How does a small helical protein hold on to a surface that is partly greasy and partly crowded with positive charge? That is the problem posed by this site on an excisionase-family DNA binding domain-containing protein from Actinomycetes. Its helices offer aromatic rings and small side chains, while arginines, costly to bury without a partner, project from helix, strand and loop.

The target sequence is: MSDDPARREPELLTITEAAELLRTPVATLRYWRHLGTGPRSFRLGRRVLYRYDDLQAWVEQQLGRSATG

The starting minibinder, 81 residues long, is: SIYELLERFRRNRSPEAQVVYAYASERLAAINAGEPDPDDPEEVRELLGPDGRFSPAVRARLRRELRAMLEQMLAEVEAAQ

Co-folded model of the target and the binder:
Amino acid sequence: MSDDPARREPELLTITEAAELLRTPVATLRYWRHLGTGPRSFRLGRRVLYRYDDLQAWVEQQLGRSATG
Amino acid sequence: SIYELLERFRRNRSPEAQVVYAYASERLAAINAGEPDPDDPEEVRELLGPDGRFSPAVRARLRRELRAMLEQMLAEVEAAQ
């Protein structure tokens, strides 16, 4: 869990951090937001944020769709 | 080049490629003009110069990111065919 003393609060991620987690360009996440697809995101004031759990759930959905068909 | 990638999308028959082309063409024009996007992430907006526009170096970085998106999307579109 919390296995590193570095201060990480990974519950909310910026779009840049989300892109790094997903190994995808930031521009791809921006495109998905434009379409209304991709991982769930929300605005908090001027910030666009992702919840870590929503990113993981979206990844699991993608793997399930790819693995079996 | 990014223009060659855009052309590949323009020529593709799939509806997905057409949507990518329309979006990426508009984004590229804005990037080339140094114009911010209302949806720019906070860390990108912080890169605006005093005149409210991105420097040439930032524009180049944003173009590289858009190119990376196009490369990813092209591979996916062609794999689906």
């Amino acid at each position: 869990m919390s296995d590193d003393p570095a201060r990480r609060e990974p519950e909310l991620l910026t779009i840049t951090e989300a892109a790094e987690l997903l190994r995808t360009p930031v521009a791809t996440l921006r495109y998905w937001r434009h379409l209304g697809t991709g991982p769930r995101s929300f605005r908090l004031g001027r910030r666009v944020l992702y919840r870590y759990d929503d990113l993981q759930a979206w990844v699991e959905q993608q793997l399930g769709r790819s693995a079996t068909g | 080049s990014i223009y060659e990638l855009l052309e590949r999308f323009r020529r593709n028959r799939s509806p997905e490629a057409q949507v990518v082309y329309a979006y990426a063409s508009e984004r590229l024009a804005a990037i080339n003009a140094g114009e911010p996007d209302p949806d720019d992430p906070e860390e990108v907006r912080e890169l605006l110069g005093p005149d409210g526009r991105f420097s040439p170096a930032v524009r180049a970085r944003l173009r590289r990111e858009l190119r990376a998106m196009l490369e990813q999307m092209l591979a996916e579109v062609e794999a689906a065919q």

At the outset, binder helices 2 and 4 surround target Tyr31 with Val19, Val20, Tyr23, Met69 and Met73. In a binder loop, Asp39 forms salt bridges with target Arg33 and Arg43, and Asp40 pairs with target Arg30. Each trial mutates the best binder so far, the incumbent, and is judged against it. All structures and effects here come from comparing computer predictions, and none has been measured.

What happens with p.Val20Met, which puts a longer, more flexible side chain on helix 2? Predicted binding is essentially unchanged, and the incumbent stays. Methionine rests against target Tyr31 just as valine does. Binder Arg45 and Met73 pick up contacts with target Arg46 and Thr28, respectively, but these bring no clear advantage.

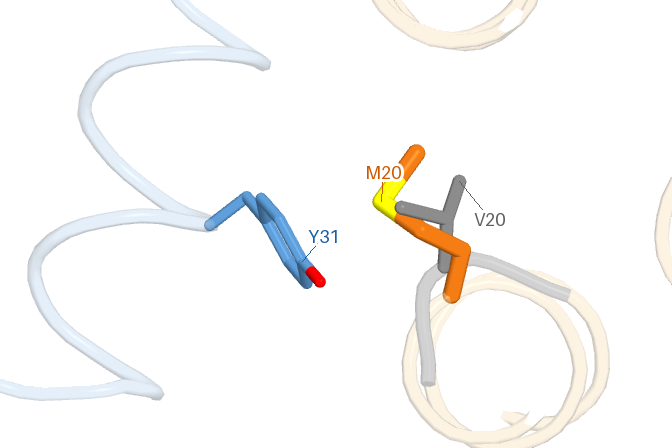
The p.Val20Met site beside target Tyr31, with the old side chain in gray, the new one in orange and the target in blue. Here and below, any dashes link polar atoms that lie close in one sampled model; the text counts only contacts that most of the models share.

And the reverse exchange on helix 4, p.Met69Val? Predicted affinity is lower. Met69 lies across target Ala27, Thr28 and Tyr31, whereas the valine variant cannot be placed reliably on the target. A short, branched side chain probably fails to span that patch.

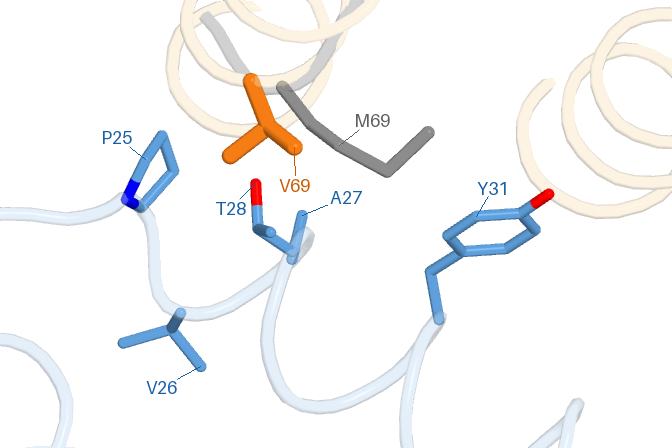
The p.Met69Val variant laid onto the earlier pose, with target Pro25, Val26, Ala27, Thr28 and Tyr31.

What follows from pairing p.Glu16Trp on helix 2 with p.Gln72Leu on helix 4? The result is a poorer predicted binder. In the incumbent, Glu16 only grazes target Tyr31, while Gln72 hydrogen-bonds to target Thr24 and Thr28. Leucine cannot make those bonds, which is a plausible cause, but the variant's binding geometry is uncertain and neither mutation is tested alone.

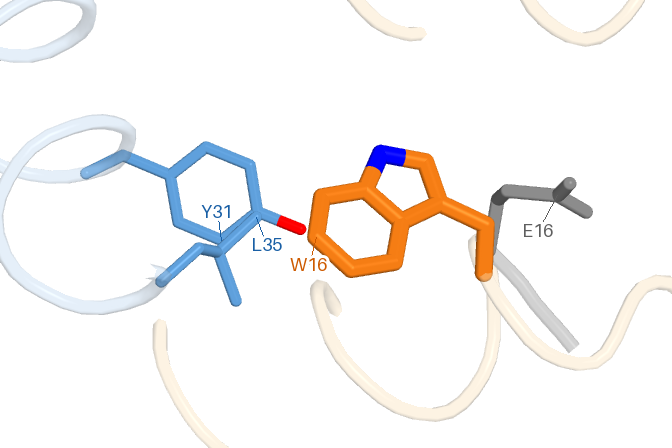
The p.Glu16Trp site, superimposed on the earlier pose, near target Tyr31 and Leu35.

How does the design respond when p.Arg27Tyr removes a charge from helix 2? The predicted effect is negative. Binder Arg27 sits near target Arg30, so one might expect relief from repulsion, yet the tyrosine variant yields no dependable complex. The contacts do not explain this result.

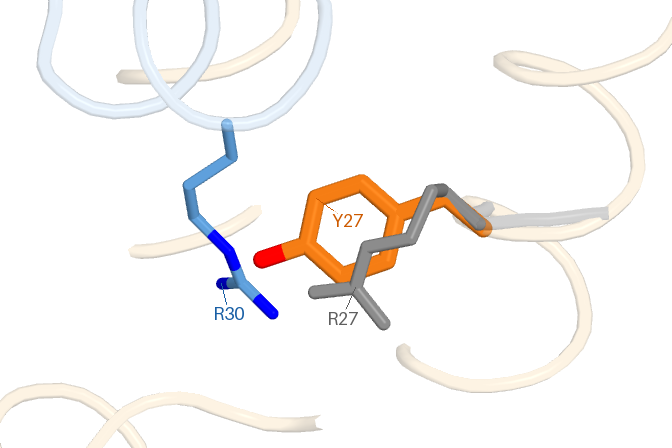
The p.Arg27Tyr variant overlaid on the earlier pose, beside target Arg30.

What of p.Leu66Gln, which makes a helix 4 position polar? Predicted binding is reduced. Leu66 makes only marginal contact with target Ala27, and no trustworthy arrangement emerges with glutamine. The leucine may matter more for holding the binder's own helices together than for touching the target.

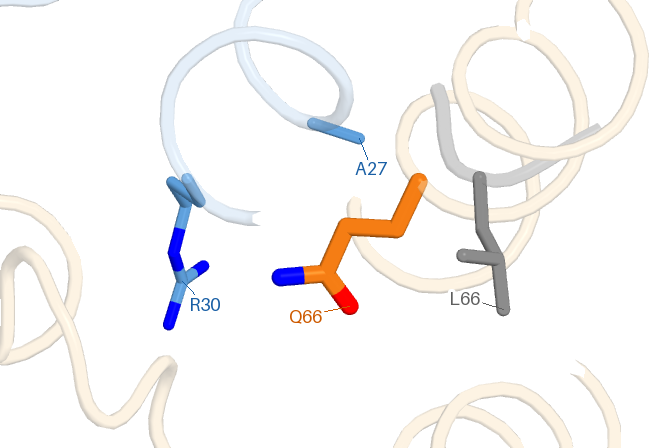
The p.Leu66Gln variant placed on the earlier pose, with target Ala27 and Arg30.

Suppose p.Glu43Lys on helix 3 comes with p.Met73Thr on helix 4: which way does the prediction move? Toward lower affinity. Binder Glu43 skims target Thr14, Ile15 and Thr16, and Met73 leans on target Tyr31; where their replacements would sit is unresolved. The charge reversal, the shorter reach toward the ring, or both could be responsible.

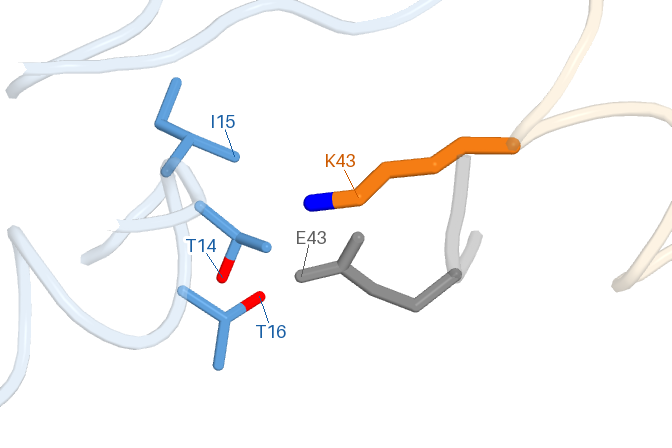
The p.Glu43Lys site laid onto the earlier pose, alongside target Thr14, Ile15 and Thr16.

Back on helix 4, how does p.Met69Asn fare? It makes a poorer predicted binder. Methionine's contacts with target Ala27, Thr28 and Tyr31 give way to an uncertain placement of the whole binder. Asparagine is polar and valine is not, but both are shorter than methionine, so lost reach may be their common problem.

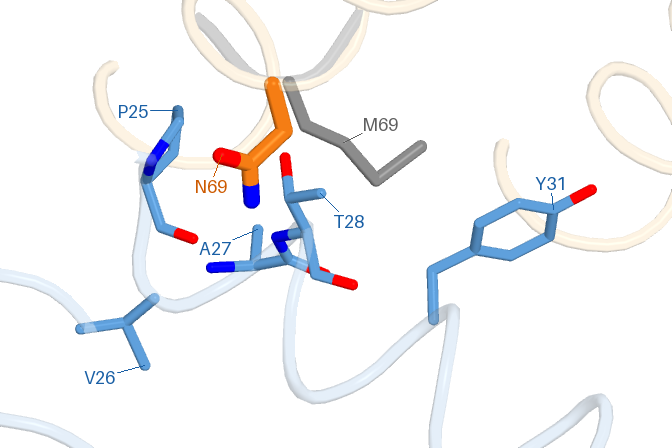
The p.Met69Asn variant superimposed on the earlier pose, facing target Ala27, Thr28, Tyr31 and their neighbours.

What does one extra carbon on helix 3 do, in p.Val44Leu? Predicted binding is improved, and this variant becomes the incumbent. Val44 has no consistent contact with the target, while leucine just reaches target Arg30. So light a touch may not be the whole explanation, and leucine's greater preference for helices could contribute.

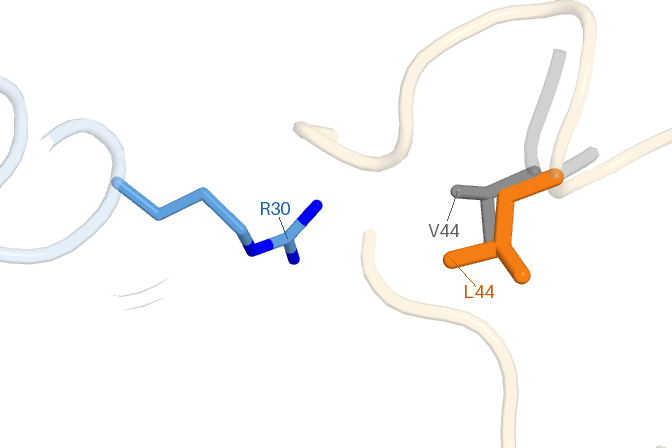
The p.Val44Leu mutation next to target Arg30.

What if p.Asp40Asn turns a carboxylate in the binder loop into an amide? Predicted affinity is much lower. Asp40 forms a salt bridge with target Arg30, and with asparagine the binder has no well-defined position. Because the two side chains are nearly the same size, the negative charge is probably what counts.

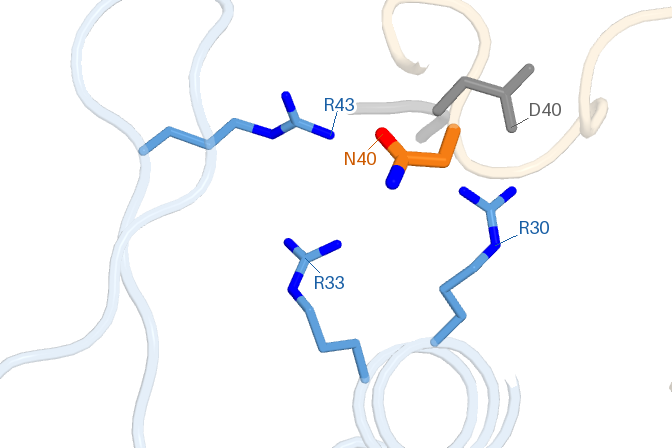
The p.Asp40Asn variant overlaid on the earlier pose, among target Arg30, Arg33 and Arg43.

How do p.Val19Phe on helix 2 and p.Glu65Leu on helix 4 act together? Their predicted effect is strongly negative. Val19 sits against target Tyr31, and Glu65 lightly brushes target Pro25, Val26 and Ala27. The new complex is too uncertain to read. Crowding by the phenyl ring and loss of the acid are both possible causes, and this pair cannot separate them.

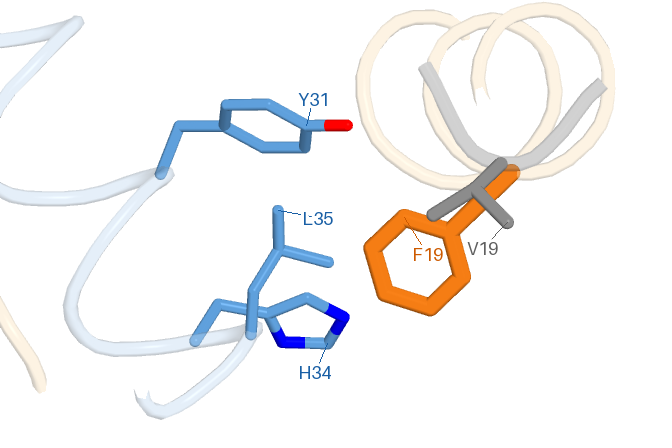
The p.Val19Phe site placed on the earlier pose, with target Tyr31, His34 and Leu35.

What, then, of p.Val19Arg by itself? It gives a better predicted binder, the new incumbent, with Arg19 joining Leu44. Valine's close contact with target Tyr31 is replaced by glancing contacts with target Tyr31 and Leu35, which hardly account for the gain. Perhaps a flexible chain with a water-loving tip suits the rim of this patch.

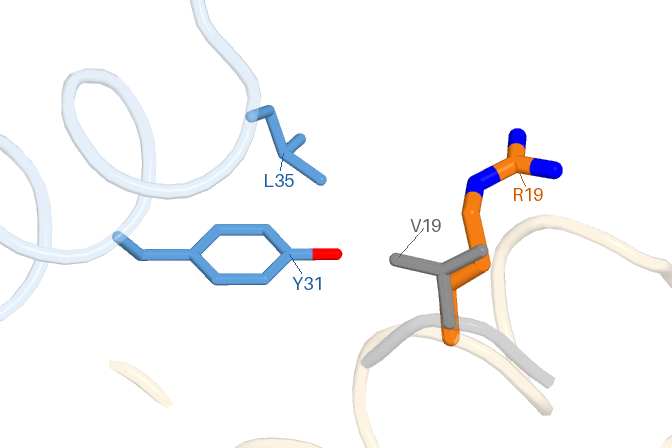
The p.Val19Arg mutation beside target Tyr31 and Leu35.

How does an aromatic ring on helix 4, from p.Met69Phe, compare with methionine? Predicted binding is sharply reduced. Phenylalanine still meets target Ala27 and Tyr31 but loses Thr28. Nearby, binder Ala68 leaves target Pro25, Gln72 loses its hydrogen bond to target Thr28, and Met73 comes off target Tyr31. New contacts with target Arg33 and Arg46 do not compensate. The rigid ring seems to pry the helix away, suggesting that this position needs flexibility as well as length.

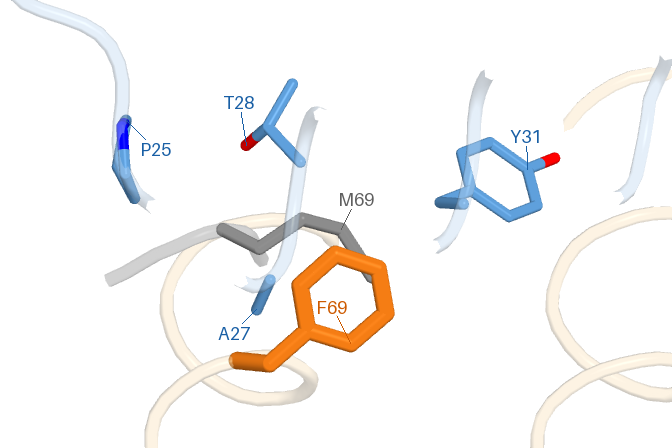
The p.Met69Phe mutation with target Pro25, Ala27, Thr28 and Tyr31.

What comes of p.Pro41Trp in the binder loop? Predicted affinity stays about level, so the incumbent is kept. Proline contacts target Ile15, whereas tryptophan lies at the fringe of target Arg43 and Arg46. Binder Glu42 gains contact with target Arg46 as Asp39 loses its salt bridge to target Arg33, and these changes may roughly cancel.

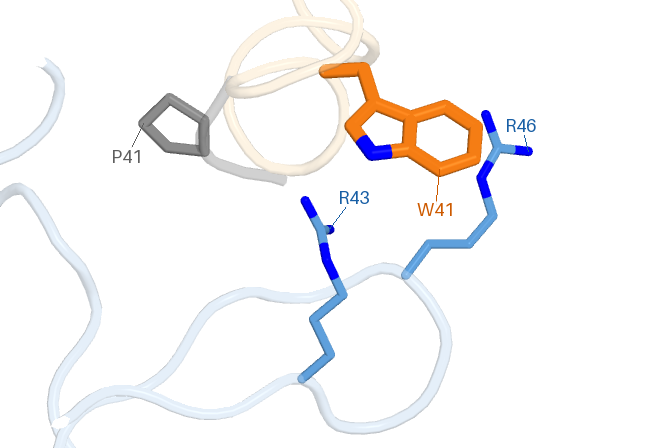
The p.Pro41Trp site with the old binder laid onto the new pose, near target Arg43 and Arg46.

Where does p.Arg27Lys on helix 2, combined with p.Glu65Gly on helix 4, leave the design? With lower predicted affinity. Unlike the arginine near target Arg30, Lys27 has no persistent partner. Gly65 remains in faint contact with target Pro25 and Ala27 but no longer with Val26. Glycine may loosen the helix, although the lysine could equally carry some of the cost.

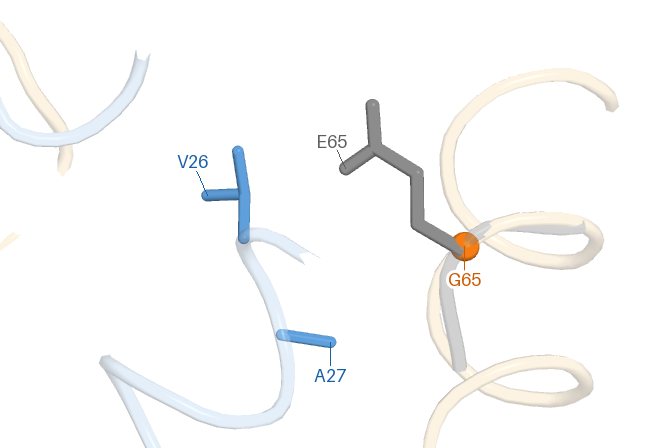
The p.Glu65Gly mutation beside target Val26 and Ala27.

And if that helix 2 position takes a tryptophan, through p.Arg27Trp? The variant is a far poorer predicted binder. The like-charge pairing with target Arg30 disappears, and the indole settles against target Ala27 and Arg30, so the contacts alone would suggest a gain. Every variant lacking Arg27 has fallen behind, hinting at a role for it that these contacts do not reveal.

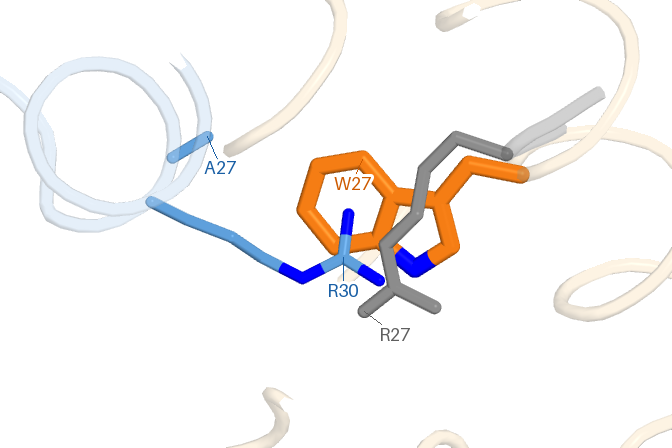
The p.Arg27Trp mutation with target Ala27 and Arg30.

What results when p.Pro41Asp in the loop accompanies p.Arg45Tyr on helix 3? Predicted binding is greatly improved, and both mutations pass into the incumbent. In place of proline's contact with target Ile15, Asp41 forms a salt bridge with target Arg30 and lies against target Val48. Tyr45 rests on target Arg46, where the old arginine brought like charges together.

The surroundings rearrange as well. Binder Glu42 now lies against target Arg46 and makes a backbone-to-backbone hydrogen bond with it. Binder Asp39 trades its salt bridges to target Arg33 and Arg43 for a backbone hydrogen bond with the latter, and binder Arg27 is no longer close to target Arg30. Better charge matching is a likely explanation, though neither mutation can be credited alone.

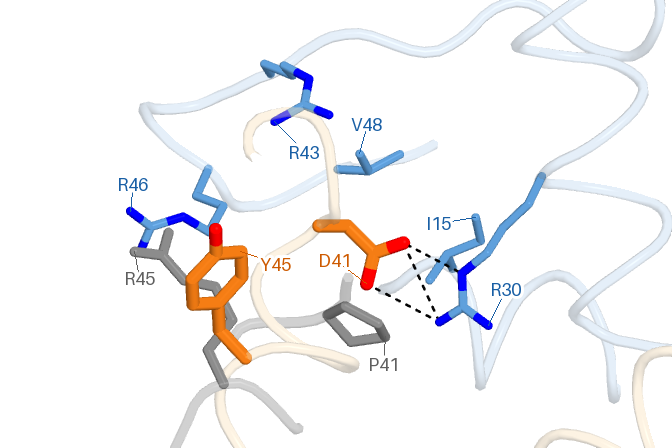
The p.Pro41Asp and p.Arg45Tyr mutations among target Ile15, Arg30, Arg43, Arg46 and Val48.

What happens when the loop takes neighbouring aromatics, p.Asp40Tyr and p.Asp41Trp? The predicted effect is negative. Asp40, by now only skirting target Arg43 and Arg46, becomes a tyrosine lying on target Arg30. Trp41 meets target Arg43 and Arg46, giving up aspartate's salt bridge to Arg30. The backbone hydrogen bonds of binder Asp39 and Glu42 vanish, as does a salt bridge from Glu42 to target Arg46. Binder Glu65 newly pairs with target Arg30 and Glu42 reaches target Val48, but apparently these cannot replace the polar network.

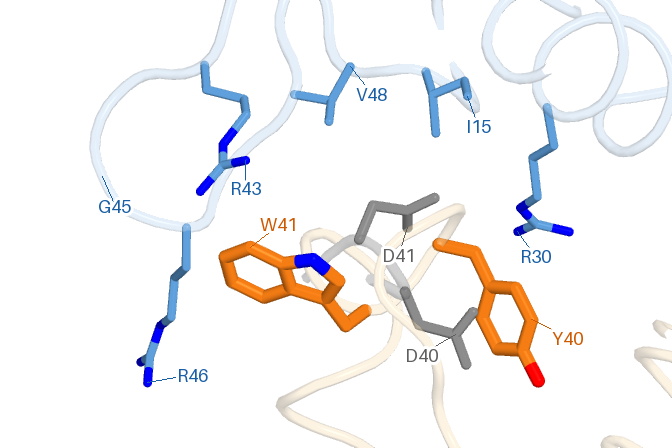
The p.Asp40Tyr and p.Asp41Trp mutations, with target residues including Arg30, Arg43, Arg46 and Val48.

What does removing a loop side chain with p.Asp40Gly do? Predicted binding is reduced. Glycine stays on the margin of target Arg43 and Arg46, as aspartate does, but binder Glu42 loses its salt bridge to target Arg46, and Glu65 and Gln72 lose their packing against target Val26 and Thr28, respectively. Asp40 may supply useful charge and steady the loop even without a close partner.

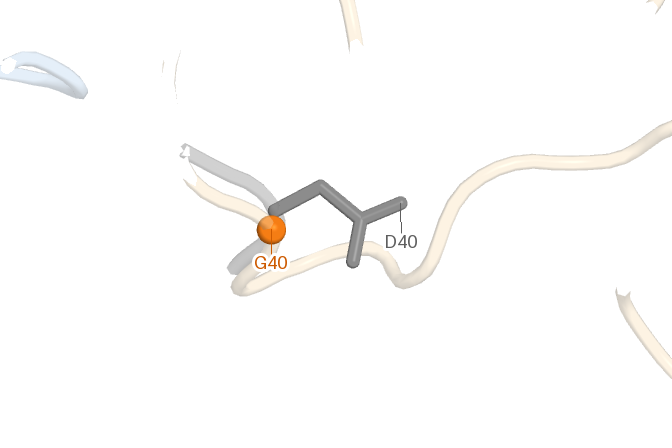
The p.Asp40Gly mutation, with no target residue near enough to be drawn.

Which design comes out best overall? It is the one carrying p.Val19Arg, p.Pro41Asp, p.Val44Leu and p.Arg45Tyr, a far better predicted binder than the start, with a confidently modelled interface.

Its sequence is: SIYELLERFRRNRSPEAQRVYAYASERLAAINAGEPDPDDDEELYELLGPDGRFSPAVRARLRRELRAMLEQMLAEVEAAQ

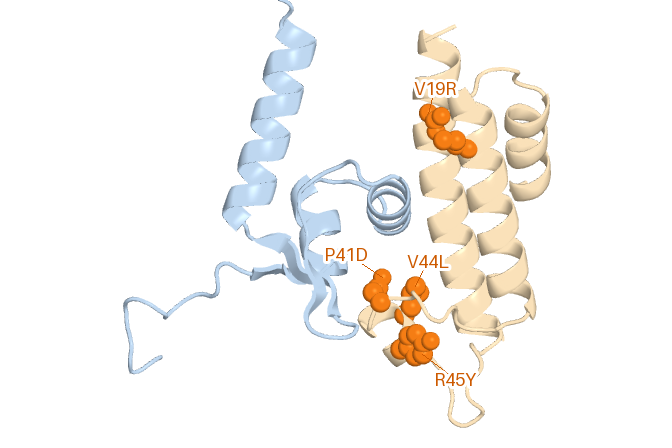
The whole final complex, with the target in pale blue, the binder in pale orange and the side chains that differ from the start as orange spheres.

So what does this target want from a binder? On its helical face, the predictions favor closely fitted nonpolar side chains: binder Val20, Tyr23 and Met73 around target Tyr31, Ala68 against target Pro25, and a long, pliable Met69 over target Ala27 and Thr28. Beside them, the amide of binder Gln72 hydrogen-bonds to target Thr24 and Thr28. Binder position 20 also accepts methionine, and position 19 does better with arginine than with valine.

Facing the target's arginines, the predictions favor an acidic stretch from binder Asp39 to Glu43. Asp41 pairs with target Arg30 and Glu42 with target Arg46, while backbone hydrogen bonds tie the segment to target Arg43 and Arg46. Uncharged Leu44 and Tyr45 on the binder then cover target Arg30 and Arg46, respectively.

The predictions argue against shortening or stiffening binder Met69, taking the charge from Asp40, exchanging the Asp40 and Asp41 pair for aromatics, making Leu66 polar, or replacing Arg27 merely because it looks repulsive. At this site, a side chain that touches more of the target does not necessarily make a better predicted binder.